# A nanobody against a Caballeronia calidae serine/threonine protein kinase

Target, the kinase or one domain of it: MYSMGIYFLEILLEPIPGDGWTGAARFSRRDDYKRHADVPKAVFPSHIVRPTKGSAEAAIADWARGLVETSADVVEASLRLAGEA

Starting nanobody, numbered sequentially along the chain: QVQLVESGGGSVQAGGSLRLSCAASGQTSSIKALGWFRQAPGKEREGVAALRTSDGKTYYADSVKGRFTVSLDNAKNTVYLQMNSLKPEDTALYYCAATLQELPYYLISVHYAYWGQGTQVTVSA

Predicted starting complex, target first:
């Protein structure tokens, strides 16, 4: 799990049979953990594929940091939707 | 929010057939893909078959091509997995999964947000 300001970031990785590794970024808000409820999480599938688990993690993490830098409102909208009952 | 309930699992002899069903409820009009995944004891969950809802395109793992067919009944919000020519290695807990997002790859489990509780399929030699 990575810490990025007001967010936590998890990189979810999975092998593609015969074709390397891909994954997704899962965001949550740091402050939501103070309430002891189920924390809303938003998952962003990645198009990145790399030959190894480590190289996929590094590339997807860099991509996910870019989402926060350029599209934080999209991340927030997705977290808001994930928190609705 | 989407709820998924699988059914149709059971025990069969090798060479037999089963049909799995997955009933979807909640925000079903927003579903962009439906998939079947399986997990055998001591193994990682793997993609089996999936369907893109926009055009009905289907995707299959190489190990099931020609034997399994995924289909969708939009009127019932139910996806099916027809499993023919079953083998002992098909024994697993089968999960239905859904996503509300467009996907780059359809058989990758970490891309799916909603999951059923699973239905057991057991194939005897």
């Amino acid at each position: 799990m990575y810490s990025m300001g007001i967010y936590f970031l998890e990189i979810l990785l999975e092998p593609i049979p015969g074709d390397g590794w891909t994954g997704a970024a899962r965001f949550s808000r740091r402050d939501d953990y103070k309430r002891h409820a189920d924390v809303p999480k938003a998952v962003f599938p990645s198009h990145i594929v790399r030959p190894t688990k480590g190289s996929a993690e590094a590339a997807i993490a860099d991509w996910a940091r870019g989402l926060v830098e350029t599209s934080a409102d999209v991340v927030e909208a997705s977290l808001r939707l994930a928190g609705e009952a | 929010q989407v709820q998924l309930v699988e059914s149709g699992g059971g025990s069969v002899q090798a060479g037999g057939s089963l049909r799995l069903s997955c009933a979807a409820s909640g925000q079903t009009s927003s579903i962009k893909a439906l998939g079947w995944f399986r997990q055998a004891p001591g193994k990682e969950r793997e993609g089996v078959a999936a369907l893109r809802t926009s055009d009905g395109k289907t995707y299959y793992a190489d190990s099931v091509k020609g034997r399994f067919t995924v289909s969708l009944d939009n009127a019932k919000n139910t996806v099916y997995l027809q499993m023919n020519s079953l083998k002992p290695e098909d024994t697993a807990l089968y999960y239905c999964a859904a996503t509300l997002q467009e996907l780059p790859y359809y058989l990758i489990s970490v891309h799916y947000a909603y999951w059923g509780q699973g239905t057991q399929v057991t194939v005897s030699a």

All structures and effects on binding here are computational predictions, not measurements.

## Asparagine in place of Tyr105

With asparagine in place of the binder's Tyr105, predicted affinity falls below that of the reference, the best design so far and at this point the starting sequence. The tyrosine, in the CDR3 loop, lies against the target's His47 and Val49, whereas the mutant has no reliable pose. A short amide probably cannot reach or cover that surface.

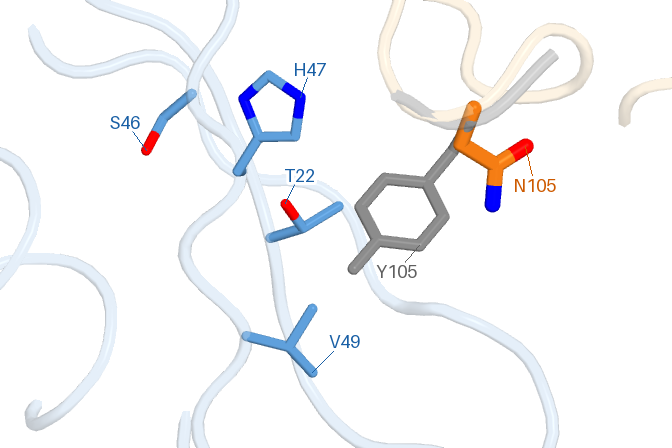
Asparagine in place of Tyr105 near target His47 and Val49, with the old side chain gray, the new one orange and target residues blue. Only one of the repeated predictions is pictured each time, with dashes for its possible hydrogen bonds; the text goes by what most predictions agree on, which may be fewer bonds.

## Alanine in place of Tyr105, valine in place of Ile108

Alanine in place of Tyr105 and valine in place of Ile108 may make the binder much less potent at binding than the reference. In CDR3, Ile108 rests on the target's Glu14 and Thr22. Both replacements remove packing surface, but the mutant cannot be placed with confidence and neither is tested alone.

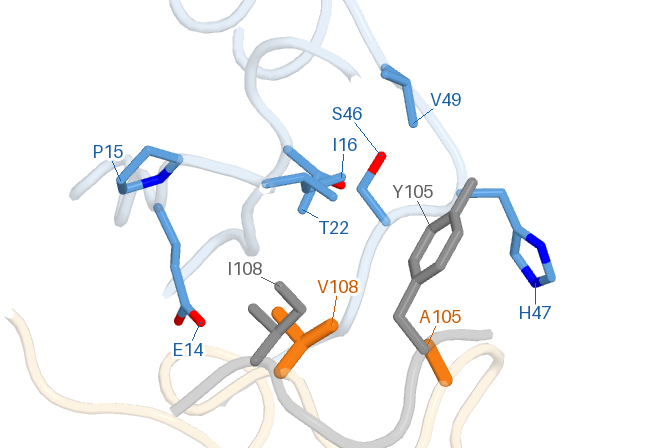
Replacements with Ala105 and Val108, shown with target Glu14, Thr22, His47 and Val49.

## Leucine in place of Tyr105, asparagine in place of Val110

The mutant with leucine in place of Tyr105 and asparagine in place of Val110 looks like a large step backward in predicted binding. The CDR3 valine touches the target's Leu12 and Gly23, and its backbone hydrogen-bonds to Glu14. An amide may suit that greasy spot poorly, though the pose is uncertain and the leucine could also contribute.

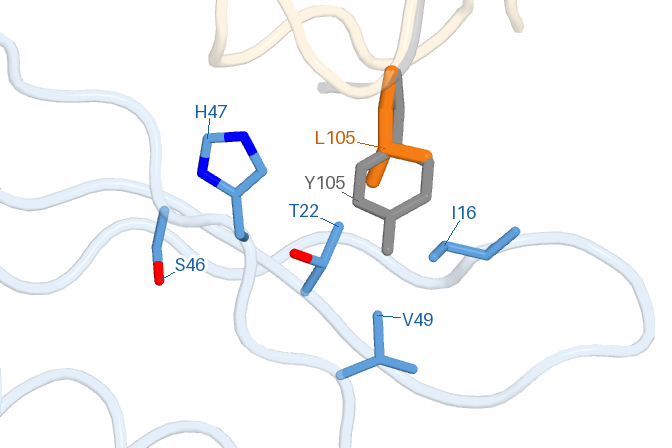
Leucine in place of Tyr105, overlaid on the reference pose near target His47 and Val49.

## Isoleucine in place of Leu103, tyrosine in place of Val110

For isoleucine in place of Leu103 and tyrosine in place of Val110, the takeaway is that modelled binding deteriorates sharply. Leu103, also in CDR3, normally sits against the target's Pro45. No dependable pose emerges, so crowding by the tyrosine near target Leu12 and altered branching at 103 both remain possible causes.

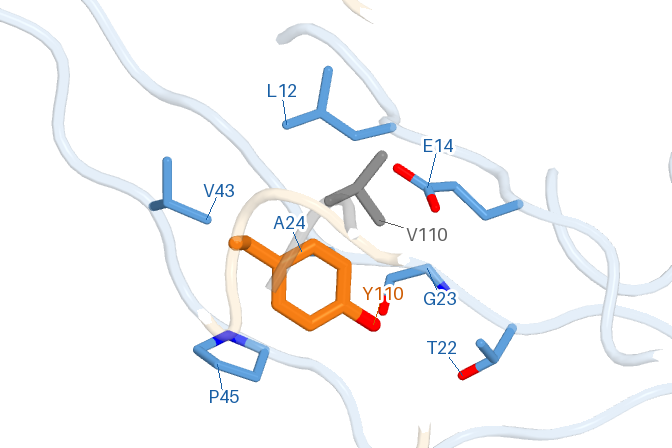
Tyrosine in place of Val110, with target Leu12, Glu14 and Gly23.

## Aspartate in place of Val110

With aspartate in place of Val110, the binder is expected to show a large loss in affinity. This single replacement is enough to leave the pose unresolved. It likely puts a charge against the target's nonpolar Leu12 and near its acidic Glu14. Together, the mutants at 110 suggest a site for a compact hydrophobic side chain.

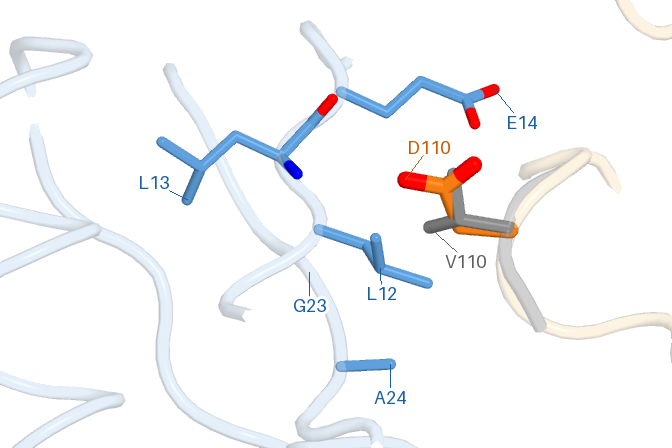
Aspartate in place of Val110, overlaid on the reference pose beside target Leu12, Glu14 and Gly23.

## Phenylalanine in place of Leu100

Phenylalanine in place of Leu100 brings a large gain in predicted affinity. The CDR3 leucine makes no consistent target contact, while the ring reaches Leu81 on a target helix, plausibly burying more nonpolar surface.

Other contacts shift too. The binder's Gln1 and Gln27 form new hydrogen bonds with target Glu84, its Gln101 loses one to the backbone of target Val43, and its Tyr105 leaves target His47. This mutant becomes the reference.

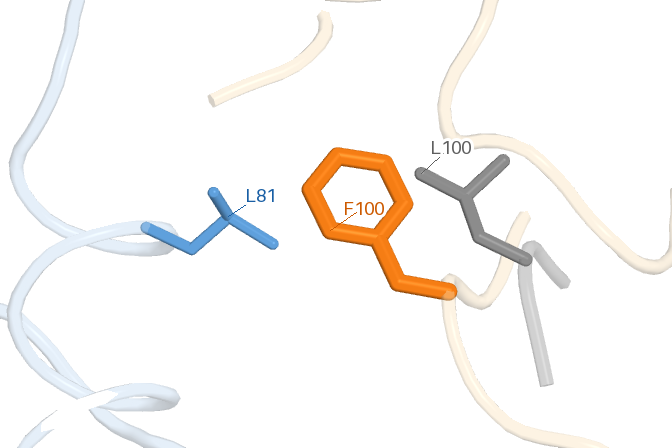
Phenylalanine in place of Leu100, with target Leu81.

## Valine in place of Leu103

Valine in place of Leu103 may leave the binder less potent at binding than the reference. Both side chains meet the target's Pro45, so no lost contact explains the drop. The shorter valine may cover the proline less well.

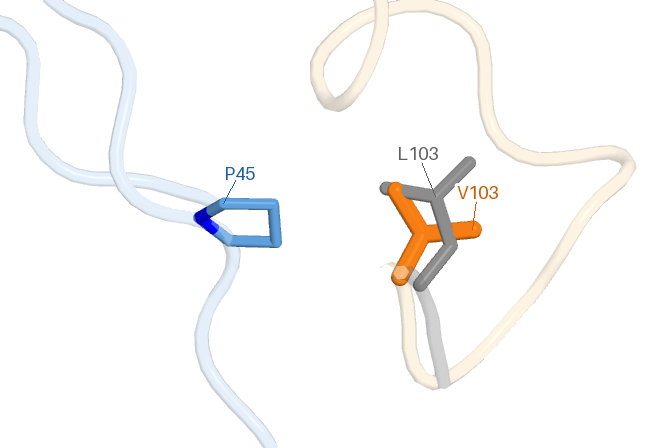
Valine in place of Leu103, with target Pro45.

## Leucine in place of Ile108

The mutant with leucine in place of Ile108 looks like a major setback in modelled binding. Isoleucine touches both Glu14 and Thr22 of the target. Leucine keeps only Glu14, and the binder's Tyr105 now meets Thr22. Since the two residues are isomers, shape seems to matter here beyond hydrophobicity.

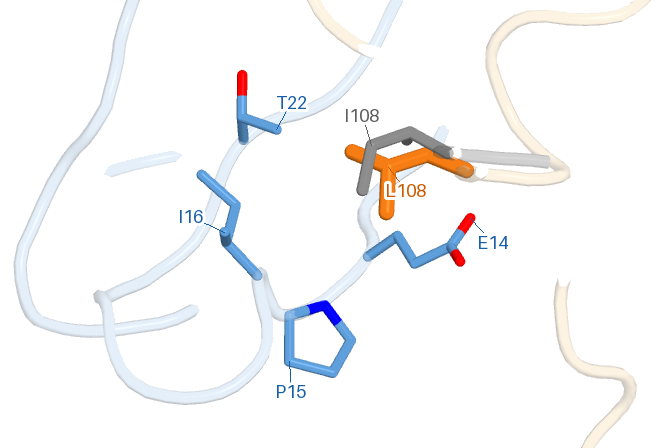
Leucine in place of Ile108, with target Glu14 and Thr22.

## Arginine in place of Tyr105

For arginine in place of Tyr105, the prediction is that binding improves. In the current reference, the tyrosine lies on the target's Ile16 and Val49. Arginine gives up Val49, keeps Ile16 and adds a salt bridge to target Asp19. Its long chain appears to supply both packing and a complementary charge, which asparagine cannot. Arg105 joins Phe100 in the reference.

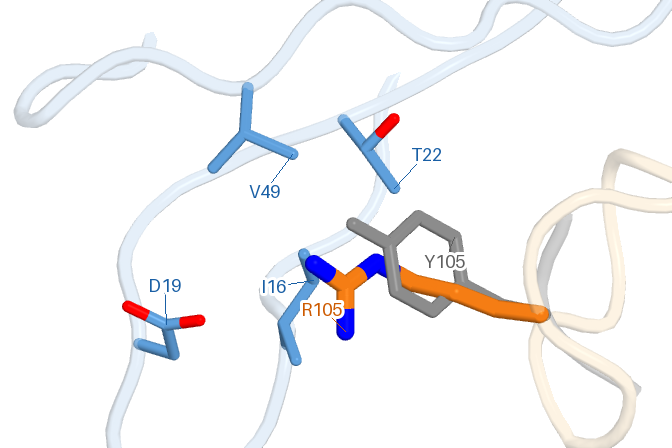
Arginine in place of Tyr105, with target Ile16, Asp19 and Val49.

## Alanine in place of Ser109, phenylalanine in place of His111

With alanine in place of Ser109 and phenylalanine in place of His111, both in CDR3, the binder is expected to gain affinity. Alanine drops the serine's side-chain hydrogen bond to target Glu14 but keeps the backbone one. Phenylalanine gives up the histidine's hydrogen bond to the target's Gly23 backbone and lies across Gly23, Ala24 and Pro45, of which histidine packs only against Pro45. The binder's Val110 also trades target Gly23 for Leu13.

Broader nonpolar contact may outweigh the lost bonds, although neither replacement can be credited alone. Both enter the reference.

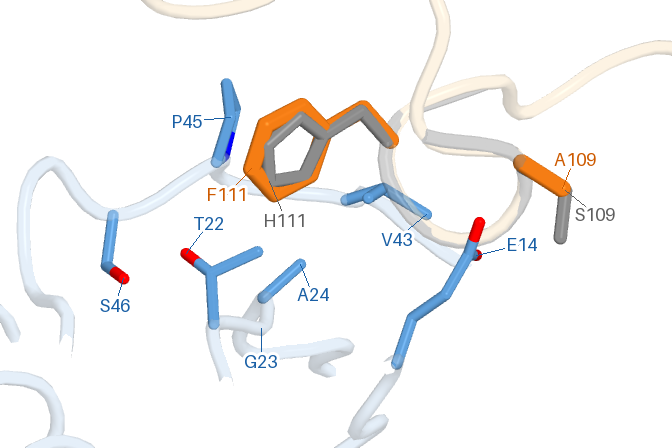
Replacements with Ala109 and Phe111, shown with target Glu14, Gly23, Ala24 and Pro45.

## Phenylalanine in place of Leu103, glycine in place of Arg105

Phenylalanine in place of Leu103 with glycine in place of Arg105 gives a large loss in predicted affinity. Glycine cannot reproduce the arginine's contacts with target Ile16 and Asp19 and may loosen the loop, while the ring may fit poorly at target Pro45. The pose is too uncertain to separate these effects.

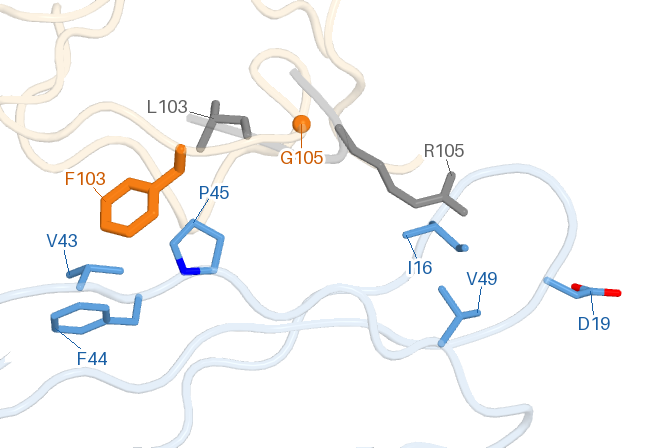
Replacements with Phe103 and Gly105, shown with target Ile16, Asp19 and Pro45.

## Valine in place of Tyr114

Valine in place of Tyr114 may make the binder less potent at binding. The CDR3 tyrosine only grazes target Ala82, and valine has no lasting contact. Elsewhere, the binder's Gln1 loses its backbone bond with target Glu84, its Pro104 leaves target Pro45 and its Val110 leaves target Leu13. New contacts with target Phe44, Leu81 and Gly83 apparently do not compensate. The tyrosine may help position the loop.

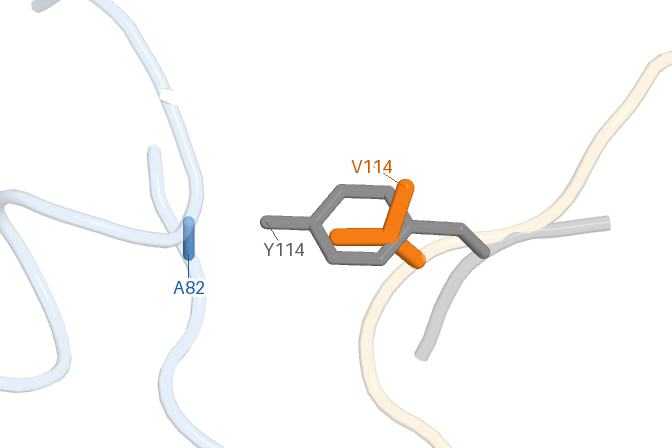
Valine in place of Tyr114, with target Ala82.

## Isoleucine in place of Leu107

The mutant with isoleucine in place of Leu107 looks much weaker in predicted binding. Either CDR3 residue just brushes target Glu14, and the binder's Gln101 even regains its hydrogen bond to target Val43. The contacts do not explain the loss. Branching next to the backbone may disturb the loop.

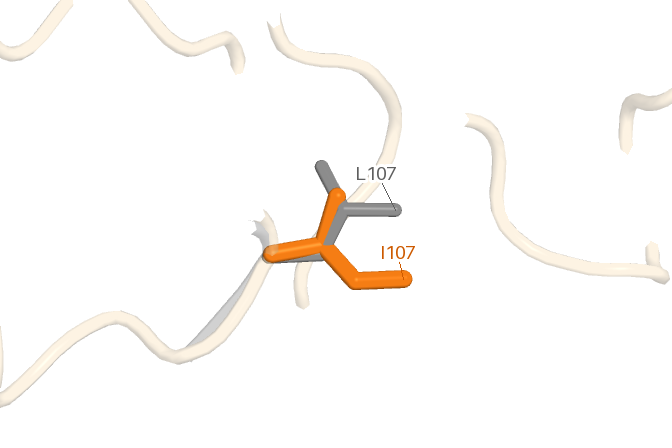
Isoleucine in place of Leu107, with no target residue close enough to draw.

## Asparagine in place of Ala109

The takeaway for asparagine in place of Ala109 is that computed binding deteriorates severely. The alanine's backbone hydrogen-bonds to target Glu14, and the mutant has no trustworthy pose. Alanine and serine both allow that bond, which suggests too little room for anything larger.

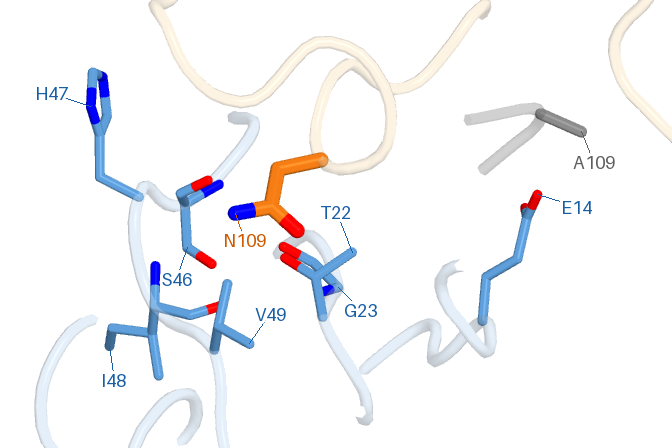
Asparagine in place of Ala109, overlaid on the reference pose near target Glu14, Thr22 and Gly23.

## Histidine in place of Pro104, lysine in place of Ile108

With histidine in place of Pro104 and lysine in place of Ile108, the binder is expected to lose much of its affinity. The proline rests on target Pro45 and His47 and probably stiffens CDR3. Lysine could in principle pair with target Glu14, but lacks the isoleucine's shape. Without a credible pose, either replacement could be responsible.

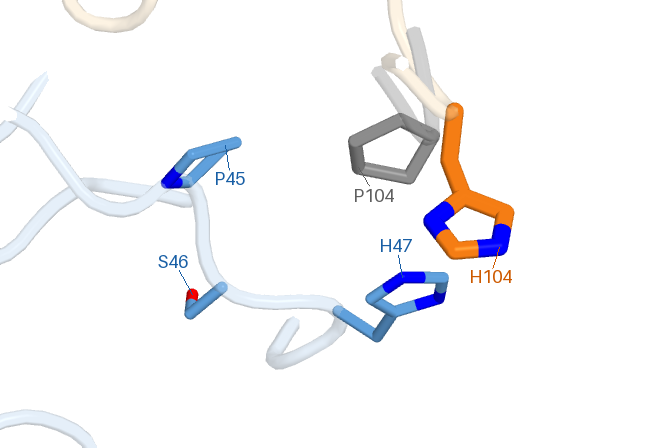
Histidine in place of Pro104, overlaid on the reference pose beside target Pro45, Ser46 and His47.

## Tryptophan in place of Leu107

Tryptophan in place of Leu107 leaves predicted affinity about level with the reference. Like leucine, it hardly reaches target Glu14. The binder's Gln1 gains a backbone bond with target Leu81, while its Pro104 and Val110 lose target Pro45 and Leu13, respectively. Bulk is evidently tolerated, which fits branching as the trouble with isoleucine. Leu107 stays.

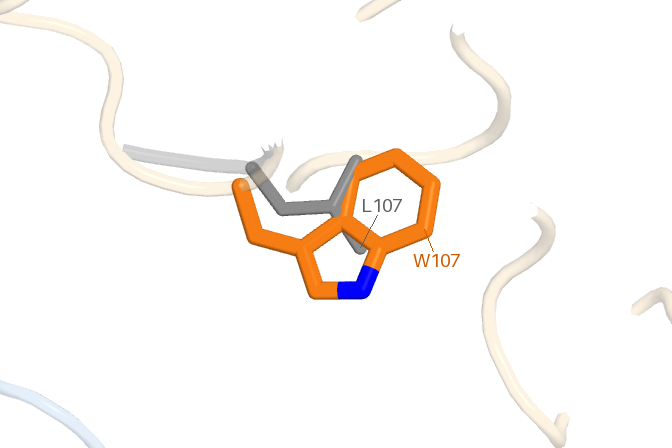
Tryptophan in place of Leu107, with no target residue close enough to draw.

## Phenylalanine in place of Gln101, serine in place of Ala109

Phenylalanine in place of Gln101 and serine in place of Ala109 may render the binder less potent at binding. The ring keeps the CDR3 glutamine's contact with target Pro45 and adds Phe44, and serine restores the side-chain bond to target Glu14. The binder's Gln1 also bonds to target Ala82. Against this, its Pro104 loses target Pro45 and its Val110 loses target Leu13. The tryptophan mutant loses those same contacts at no apparent cost, so the cause remains unclear.

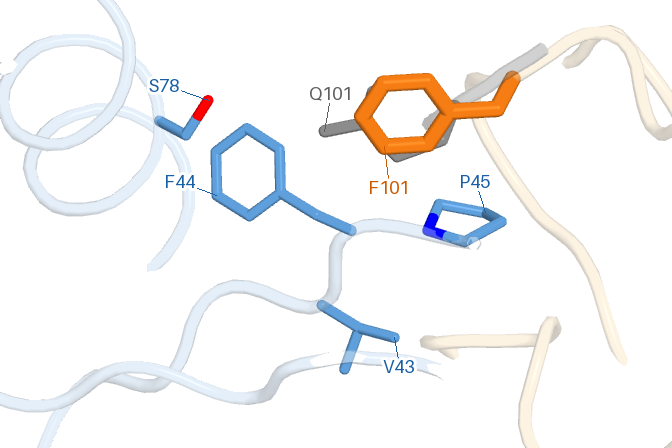
Phenylalanine in place of Gln101, with target Val43, Phe44 and Pro45.

## The resulting design

The best design carries Phe100, Arg105, Ala109 and Phe111. It has a confidently modelled interface and is predicted to bind far better than the starting nanobody.

Final sequence: QVQLVESGGGSVQAGGSLRLSCAASGQTSSIKALGWFRQAPGKEREGVAALRTSDGKTYYADSVKGRFTVSLDNAKNTVYLQMNSLKPEDTALYYCAATFQELPRYLIAVFYAYWGQGTQVTVSA

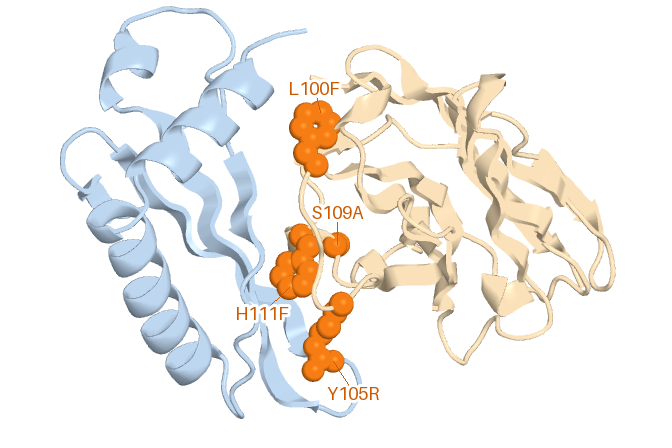
The final complex, with the target pale blue, the binder pale orange and the side chains that differ from the start as orange spheres.

## What this target wants from a binder

The predictions favor an interface carried by CDR3, anchored by backbone hydrogen bonds from binder positions 109 and 110 to the target's Glu14. Position 109 should stay small, and 110 compact and hydrophobic against target Leu12 and Leu13. Isoleucine at 108 suits target Glu14 and Thr22.

They also favor an aromatic ring at binder position 100 to reach target Leu81, and a long, positive side chain at 105 to span target Ile16 and Asp19. Phenylalanine at 111, supported only in combination with Ala109, covers target Gly23, Ala24 and Pro45. That proline is also met by the binder's Gln101, Leu103 and Pro104, which are best retained, as is Tyr114.

The modelled results argue against a negative charge at binder position 110, an amide at 109 and short side chains at 105. Conservative replacements need caution too, since valine at 103, isoleucine at 107 and leucine at 108 each lower predicted affinity on their own.